# Side-chain replacements in a minibinder against an antibiotic biosynthesis monooxygenase

The target was an antibiotic biosynthesis monooxygenase from Rhodobacterales.

Target sequence: MFARITHYKMKEDSIAAATTLLEELKPQIMAMPGVVHFINAMDETGAGYVVSVVDSKETSDANNETVQAMWGQFAGFLEQPPTPEGFDVIADWHN

Starting binder: QKRARLLSERELTAWFDFFAEVFPLDDGDEAAIDEQAETIENFFRRQAGGDPRPARRYVRLFLDYMRRRLRRSRRGSRSVRRFRRRLLRRLRL

The two are predicted to dock like this:
């Protein structure tokens, strides 16, 4: 499994609109090949991150264009471009 | 609305790198190019606080950046020229 962690900062006046757009994108996000987990967490100031876990790095690379296009739809809500990082998953535990 | 702060060269480059990744400028779909141009134009207008002068400068700098970044592919060159025309036309609005 491969994880992408993307830190972001939404403009405070854009949090509601960005959340609405995220909800509208849910079917497209969940339809991406190999998606295992998707977590988006944000505080009241608009600072947050996305953790996306997919079944392989190859799948993550293949999804990259689609993921970047989705981030492009948020451009007007962001204070700065998002900063993605990639990691191999070494443990994935659930209750 | 507060007057927008002008973007530094470093901030502009970060946004340009981002837009270059999210808008690949495939000339197979004119409607997609039009939507991409509208999104970029709206972004630069908002960054300029509604003032068209810095917005036009940001757009021109982005188009120059895209031309340098997109290697001399015939497809890429036609797409950039079409995209440029759409952006400049829309920015006058």
């Amino acid at each position: 499994m491969f994880a992408r962690i993307t830190h972001y900062k939404m403009k405070e006046d854009s949090i509601a609109a960005a959340t609405t757009l995220l909800e509208e994108l849910k079917p497209q996000i969940m339809a991406m090949p190999g998606v295992v987990h998707f977590i988006n967490a944000m505080d009241e100031t608009g600072a947050g991150y996305v953790v996306s876990v997919v079944d392989s790095k190859e799948t993550s690379d293949a999804n990259n264009e689609t993921v970047q296009a989705m981030w492009g739809q948020f451009a007007g809500f962001l204070e700065q471009p998002p900063t993605p990082e990639g990691f191999d998953v070494i443990a994935d535990w659930h209750n | 609305q507060k007057r927008a702060r002008l973007l530094s060269e470093r901030e502009l480059t970060a946004w340009f790198d981002f837009f270059a990744e999210v808008f690949p400028l495939d000339d197979g779909d004119e409607a997609a190019i039009d939507e991409q141009a509208e999104t970029i134009e709206n972004f630069f207008r908002r960054q300029a606080g509604g003032d068209p002068r810095p917005a036009r400068r940001y757009v021109r700098l982005f188009l120059d950046y895209m031309r340098r970044r997109l290697r001399r592919s015939r497809r890429g060159s036609r797409s950039v020229r079409r995209f440029r025309r759409r952006l400049l036309r829309r920015l006058r609005l």

All structures and binding effects here were computed, and experiments might show otherwise.

## Step 1. E21Y+F43Y+R46N

In the starting binder, the first reference, E21 grazed target Q68 and F43 lay against target A75. R46 hydrogen-bonded to target S14 and the G76 backbone, near the like-charged K11. The variant was predicted to bind more weakly. It had no reliable placement, leaving the roles of added aromatic bulk and lost arginine bonds unresolved.

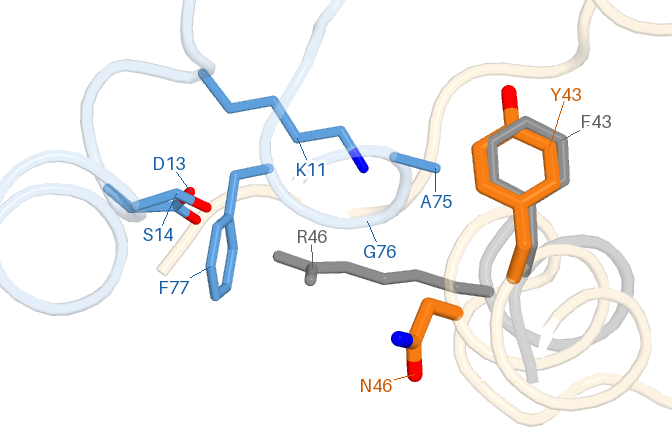
R46N and F43Y near target K11, S14, A75 and G76, with old side chains gray, new ones orange and target residues blue. The close-ups each come from a single predicted structure, whose polar contacts are dashed; the description keeps to bonds found in a majority of the models.

## Step 2. W15I+P24H

Binder W15, in helix 1, covered target A75, Q80 and P81, while loop residue P24 had no lasting contact. Given these replacements, the variant was expected to fall short of the reference. Its position was uncertain. Isoleucine may have been too small to replace the indole, though losing proline could also have altered the loop.

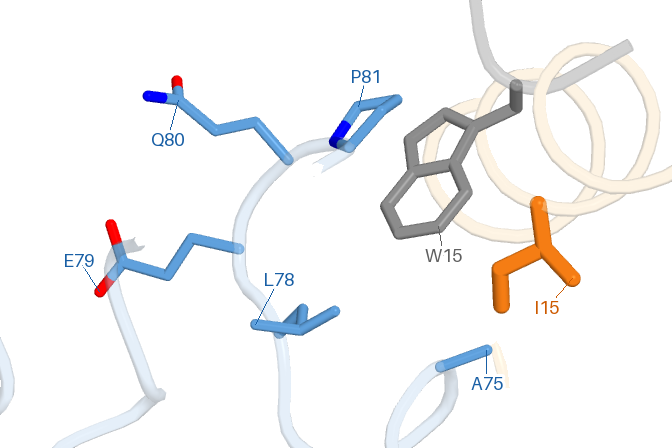
W15I beside target A75 and L78 to P81.

## Step 3. F19M+R46H+Q47K

Binder F19 rested on target A75. In helix 2, R46 bonded to target S14 and G76, and Q47 brushed K11. The prediction was a regression from the reference. No dependable complex emerged. A lysine near target K11 might have been repelled, but the other replacements also removed contacting side chains.

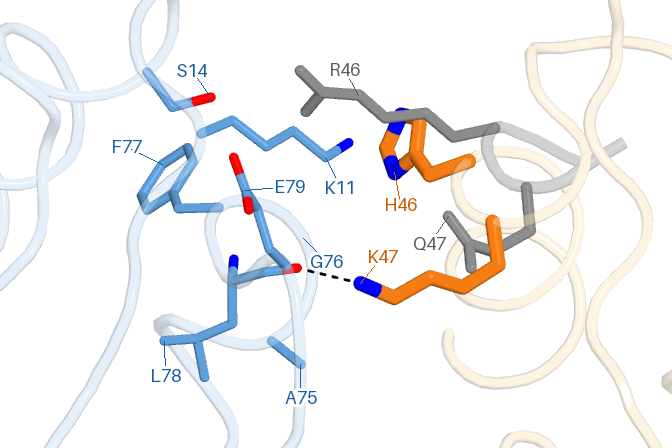
R46H and Q47K near target K11, S14 and G76.

## Step 4. R46S+S73K

Binder R46 held its bonds to target S14 and G76, whereas S73, in helix 4, was outside the interface. Predicted binding was about as strong as that of the reference, which was retained. Neither new residue engaged the target steadily. The arginine thus seemed dispensable, perhaps because repulsion from target K11 offset its hydrogen bonds.

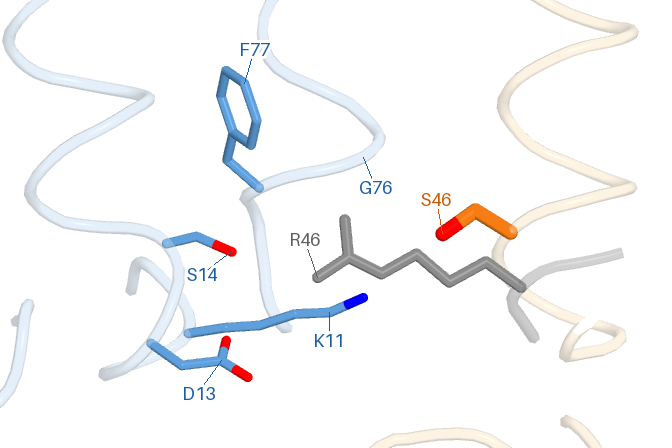
R46S near target K11, S14 and G76.

## Step 5. F18W+R46S

Binder F18, in helix 1, sat against target W71, G72, P81 and P82, and R46 still lay near K11. This variant was expected to surpass the reference and took its place.

W18 kept target W71 and both prolines, exchanging G72 for A75 and L78, while S46 only skimmed K11. Binder W15 gained target E79 and F23 gained G72, although A14 loosened from P81. Since R46S had appeared neutral in step 4, the likelier cause was the larger ring covering more nonpolar surface, though it was never tested alone.

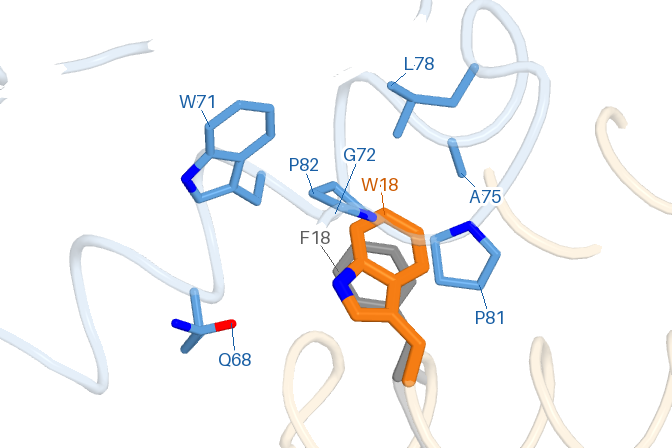
F18W among target W71, G72, A75, L78, P81 and P82.

## Step 6. W18M+V22L

Binder W18 occupied the patch between target W71 and P82, and V22 touched target Q68 and G72. The model indicated a large regression from the reference. The complex was poorly defined. Flexible methionine probably lacked the flat face that either aromatic had offered, and leucine may have crowded the target helix.

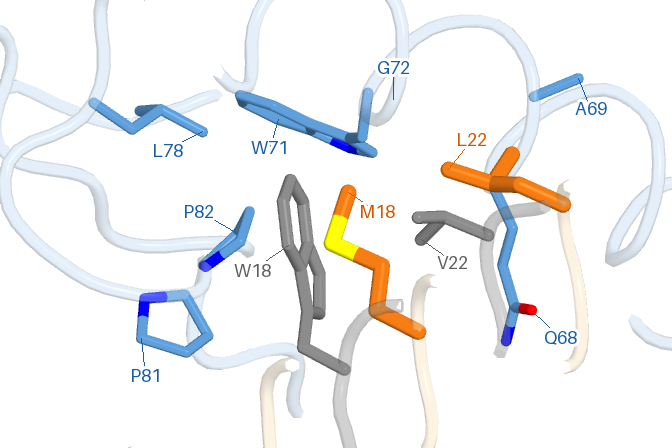
W18M and V22L near target Q68, W71, G72, P81 and P82.

## Step 7. Q1S+E35F+Q47H

Binder Q1 and E35 had no stable partners, and Q47 just reached target K11. This binder was predicted to bind more weakly than the reference. S1 stayed free, F35 met target Q73, and H47 lightly touched K11 and L78. These contacts did not explain the decline.

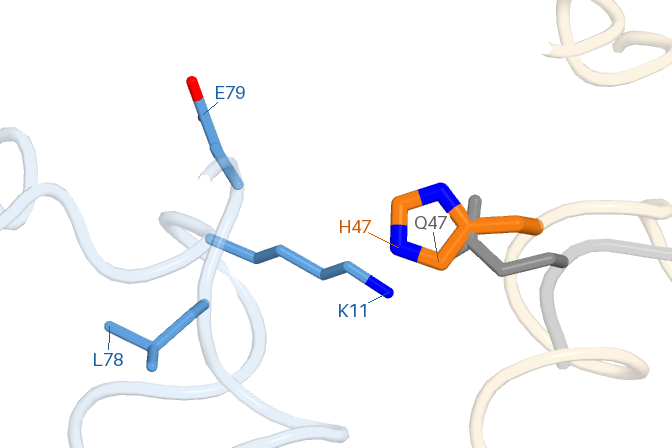
Q47H near target K11, L78 and E79.

## Step 8. A14I+F43A+Q47M

Binder A14 and Q47 were at the margins of target P81 and K11, respectively, and F43 lay on target A75. The variant was expected roughly to equal the reference and was not adopted.

The binder shifted, bringing I14 onto target P81, A43 onto G72 and M47 onto A75. Binder W15 traded target E79 for A75, T39 reached A69, and S46 bonded to the G76 backbone, but W18 lost A75 and L78. Gains and losses apparently balanced.

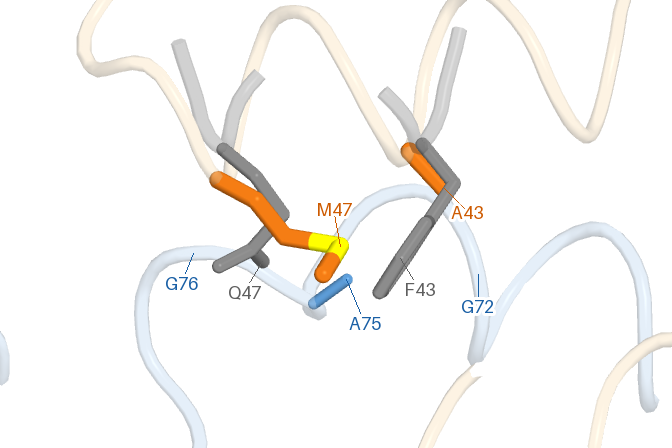
F43A and Q47M near target G72, A75 and G76, with the old binder laid onto the new pose.

## Step 9. F23L+S46R

Binder F23, in the loop after helix 1, contacted target G72, while S46 grazed target K11. The computed result was a step down from the reference. No binding mode was well supported. Arginine and serine had seemed interchangeable earlier, so suspicion fell more on the loss of a flat ring against glycine.

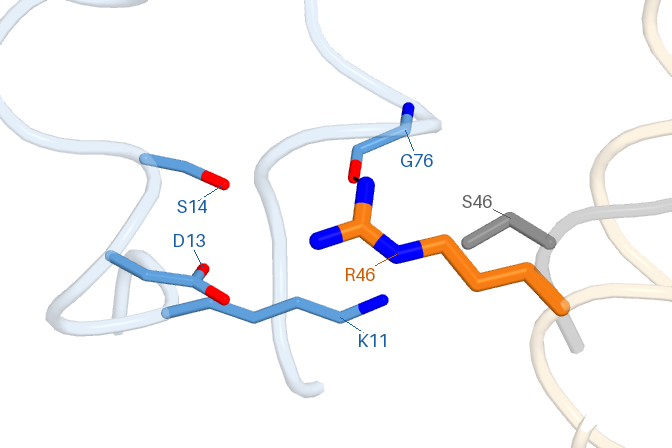
S46R near target K11, D13, S14 and G76.

## Step 10. N42H+Q47H+L91F

Binder N42, in helix 2, and L91, in helix 5, lacked steady contacts, and Q47 brushed target K11. This binder was predicted to bind more strongly and became the reference.

H42 settled on target G76 and F77. H47 also met G76 and hydrogen-bonded to the backbone of target A75 and L78, while F91 stayed clear. In helix 1, binder W15 and F19 gained target A75, W18 exchanged L78 for G72, and V22 lost G72. Histidine can both pack and hydrogen-bond, which plausibly suited this exposed backbone. Q47H had not formed those bonds in step 7, so its value probably depended on the accompanying replacements.

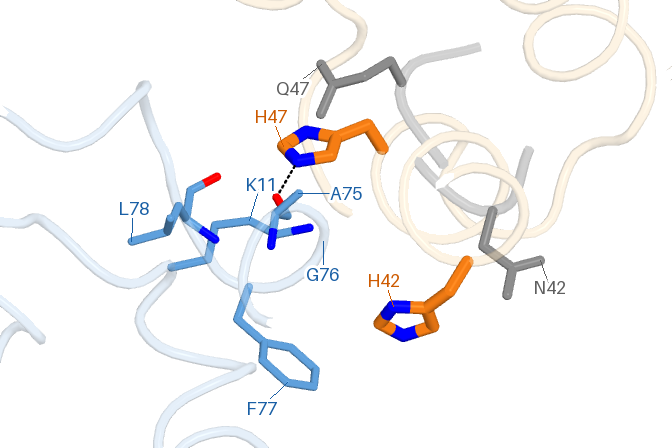
Q47H and N42H near target A75, G76, F77 and L78.

## Step 11. A14L+H47F

Binder A14 lightly touched target P81, and H47 bonded to the backbone of target A75 and L78. The variant was expected to fall far short of the reference. It could not be placed with confidence. Phenylalanine cannot make the imidazole's hydrogen bonds, a likely cost, although leucine may have contributed.

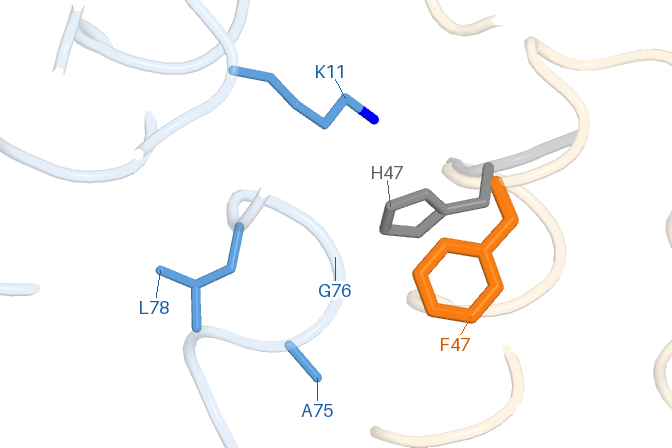
H47F near target A75, G76 and L78, with the variant laid onto the earlier design's pose.

## Step 12. E21F+F43W

Binder E21 skimmed target Q68, and F43 lay across target A75 and G76. The prediction was a steep regression from the reference. The docking was unresolved. As in step 1, both positions had received bulkier aromatics, suggesting that at least one lacked room.

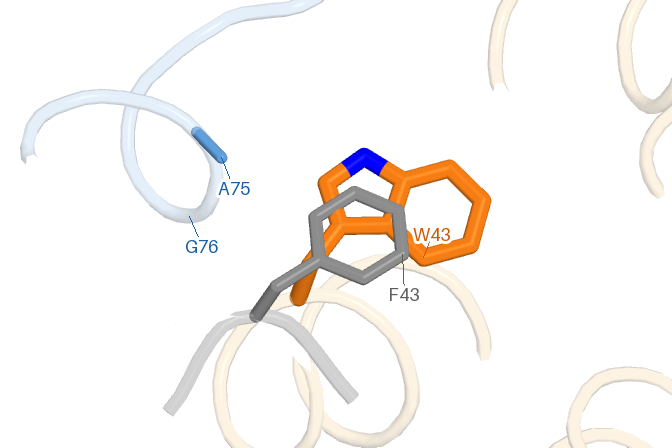
F43W beside target A75 and G76.

## Step 13. E21V+L88R

Binder E21 was at the edge of target Q68, and L88, in helix 5, had no lasting partner. With stronger predicted binding, this variant became the reference. V21 packed against target Q68 and binder V22 regained G72, while F19 lost A75. R88 made no steady contact. Compact valine may have fitted the rim better, but an indirect effect of R88 was also possible.

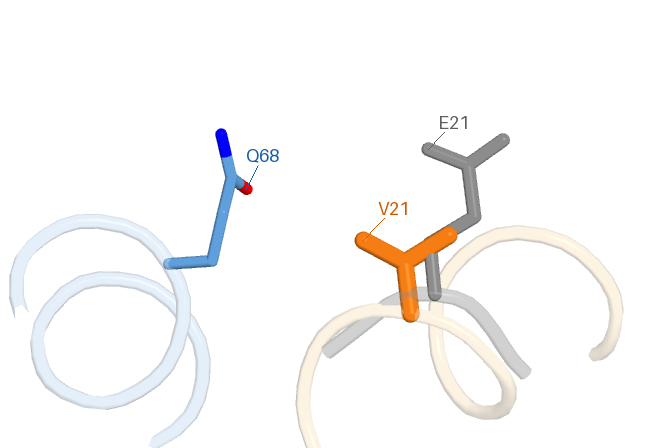
E21V beside target Q68.

## Step 14. V21E+D26E

Binder V21 rested on target Q68, and loop residue D26 lay near the like-charged target E65. The variant was expected about to match the reference, which was kept. E21 again only grazed Q68, and E26 preserved the charge pairing. The valine therefore looked inessential, leaving the previous gain without a clear explanation.

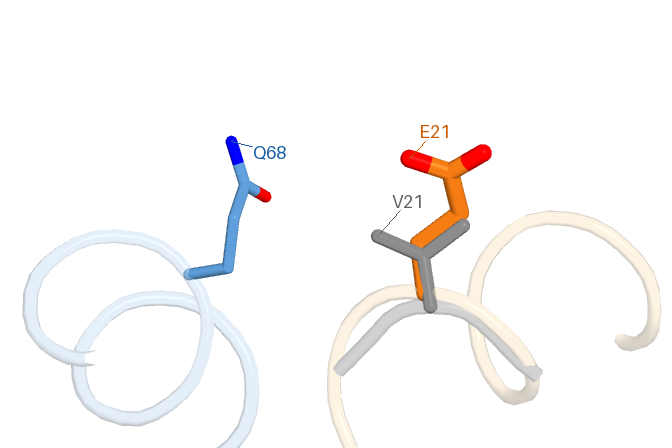
V21E beside target Q68.

## Step 15. W15Y+H42Q

Binder W15 spanned target A75 and L78 to P81, and H42 covered target G76 and F77. The computed outcome was a large decline from the reference.

Y15 hydrogen-bonded to the backbone of target L78 and Q80 and still packed along E79 to P81, but no longer on A75 or L78. Q42 disengaged. Binder A14, F19 and H47 gained target P81, A75 and G76, respectively, while V21, V22 and T39 lost Q68, G72 and Q73. The new bonds apparently could not make up for the lost packing.

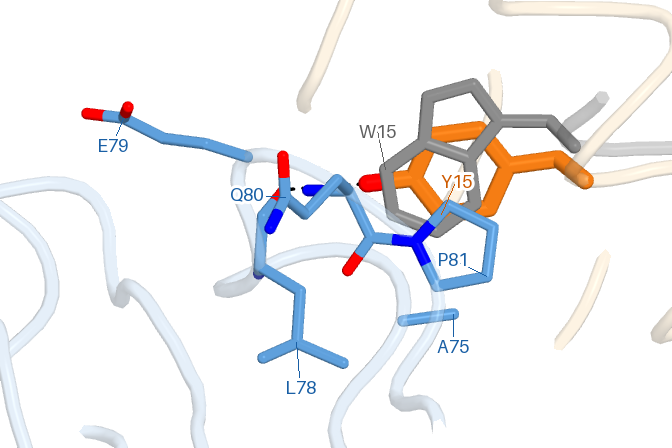
W15Y beside target A75 and L78 to P81.

## Step 16. L25I+E35F

Neither binder L25, in the loop, nor E35, in helix 2, contacted the target steadily. This binder was predicted to bind far more weakly than the reference. It had no trustworthy pose, and contacts offered no explanation. E35F had also accompanied the decline in step 7, making it a suspect.

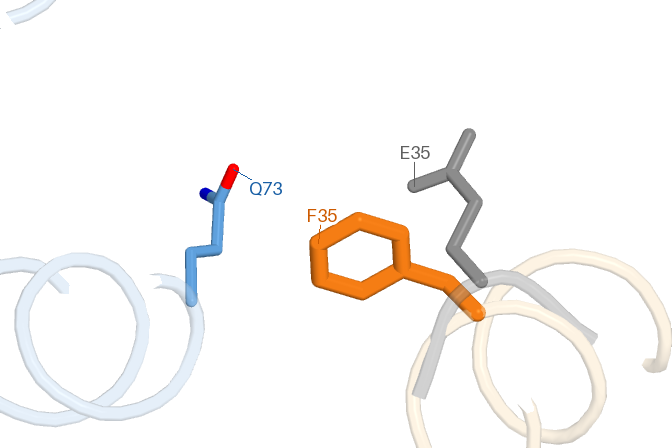
E35F near target Q73, with the variant laid onto the earlier design's pose.

## The final design and the target's preferences

The best design came from step 13 and carried F18W+E21V+N42H+R46S+Q47H+L88R+L91F. It was predicted to bind far better than the start, with a confidently modelled interface.

Final binder: QKRARLLSERELTAWFDWFAVVFPLDDGDEAAIDEQAETIEHFFRSHAGGDPRPARRYVRLFLDYMRRRLRRSRRGSRSVRRFRRRLRRRFRL

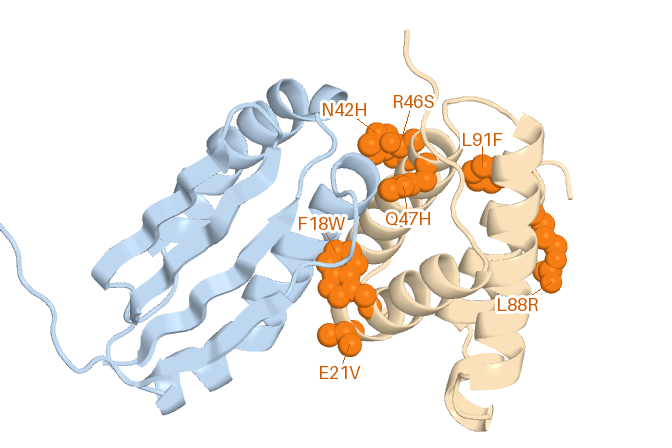
The final complex, with the target pale blue, the binder pale orange and side chains that differ from the start as orange spheres.

The predictions favored broad aromatic faces on binder helix 1: W15 along target A75 and L78 to P81, and W18 over W71, G72, A75, P81 and P82. Beside them, binder V22 and F23 covered target G72, while position 21 accepted valine or glutamate near Q68.

On helix 2, they favored histidine at 42 against target G76 and F77, and at 47, where the final model retained a bond to the L78 backbone. Binder F43 lay on target A75 and G76, and the small, polar S46 bonded to K11 and the G76 backbone.

Although replacements were always tested in combination, the predictions argued against smaller side chains at binder position 15, a nonaromatic residue at 18, bulkier aromatics at 21 and 43, and phenylalanine at 35 or 47. Overall, they favored rings laid on this target's glycines, alanine and prolines, with hydrogen-bonding groups where its backbone was exposed.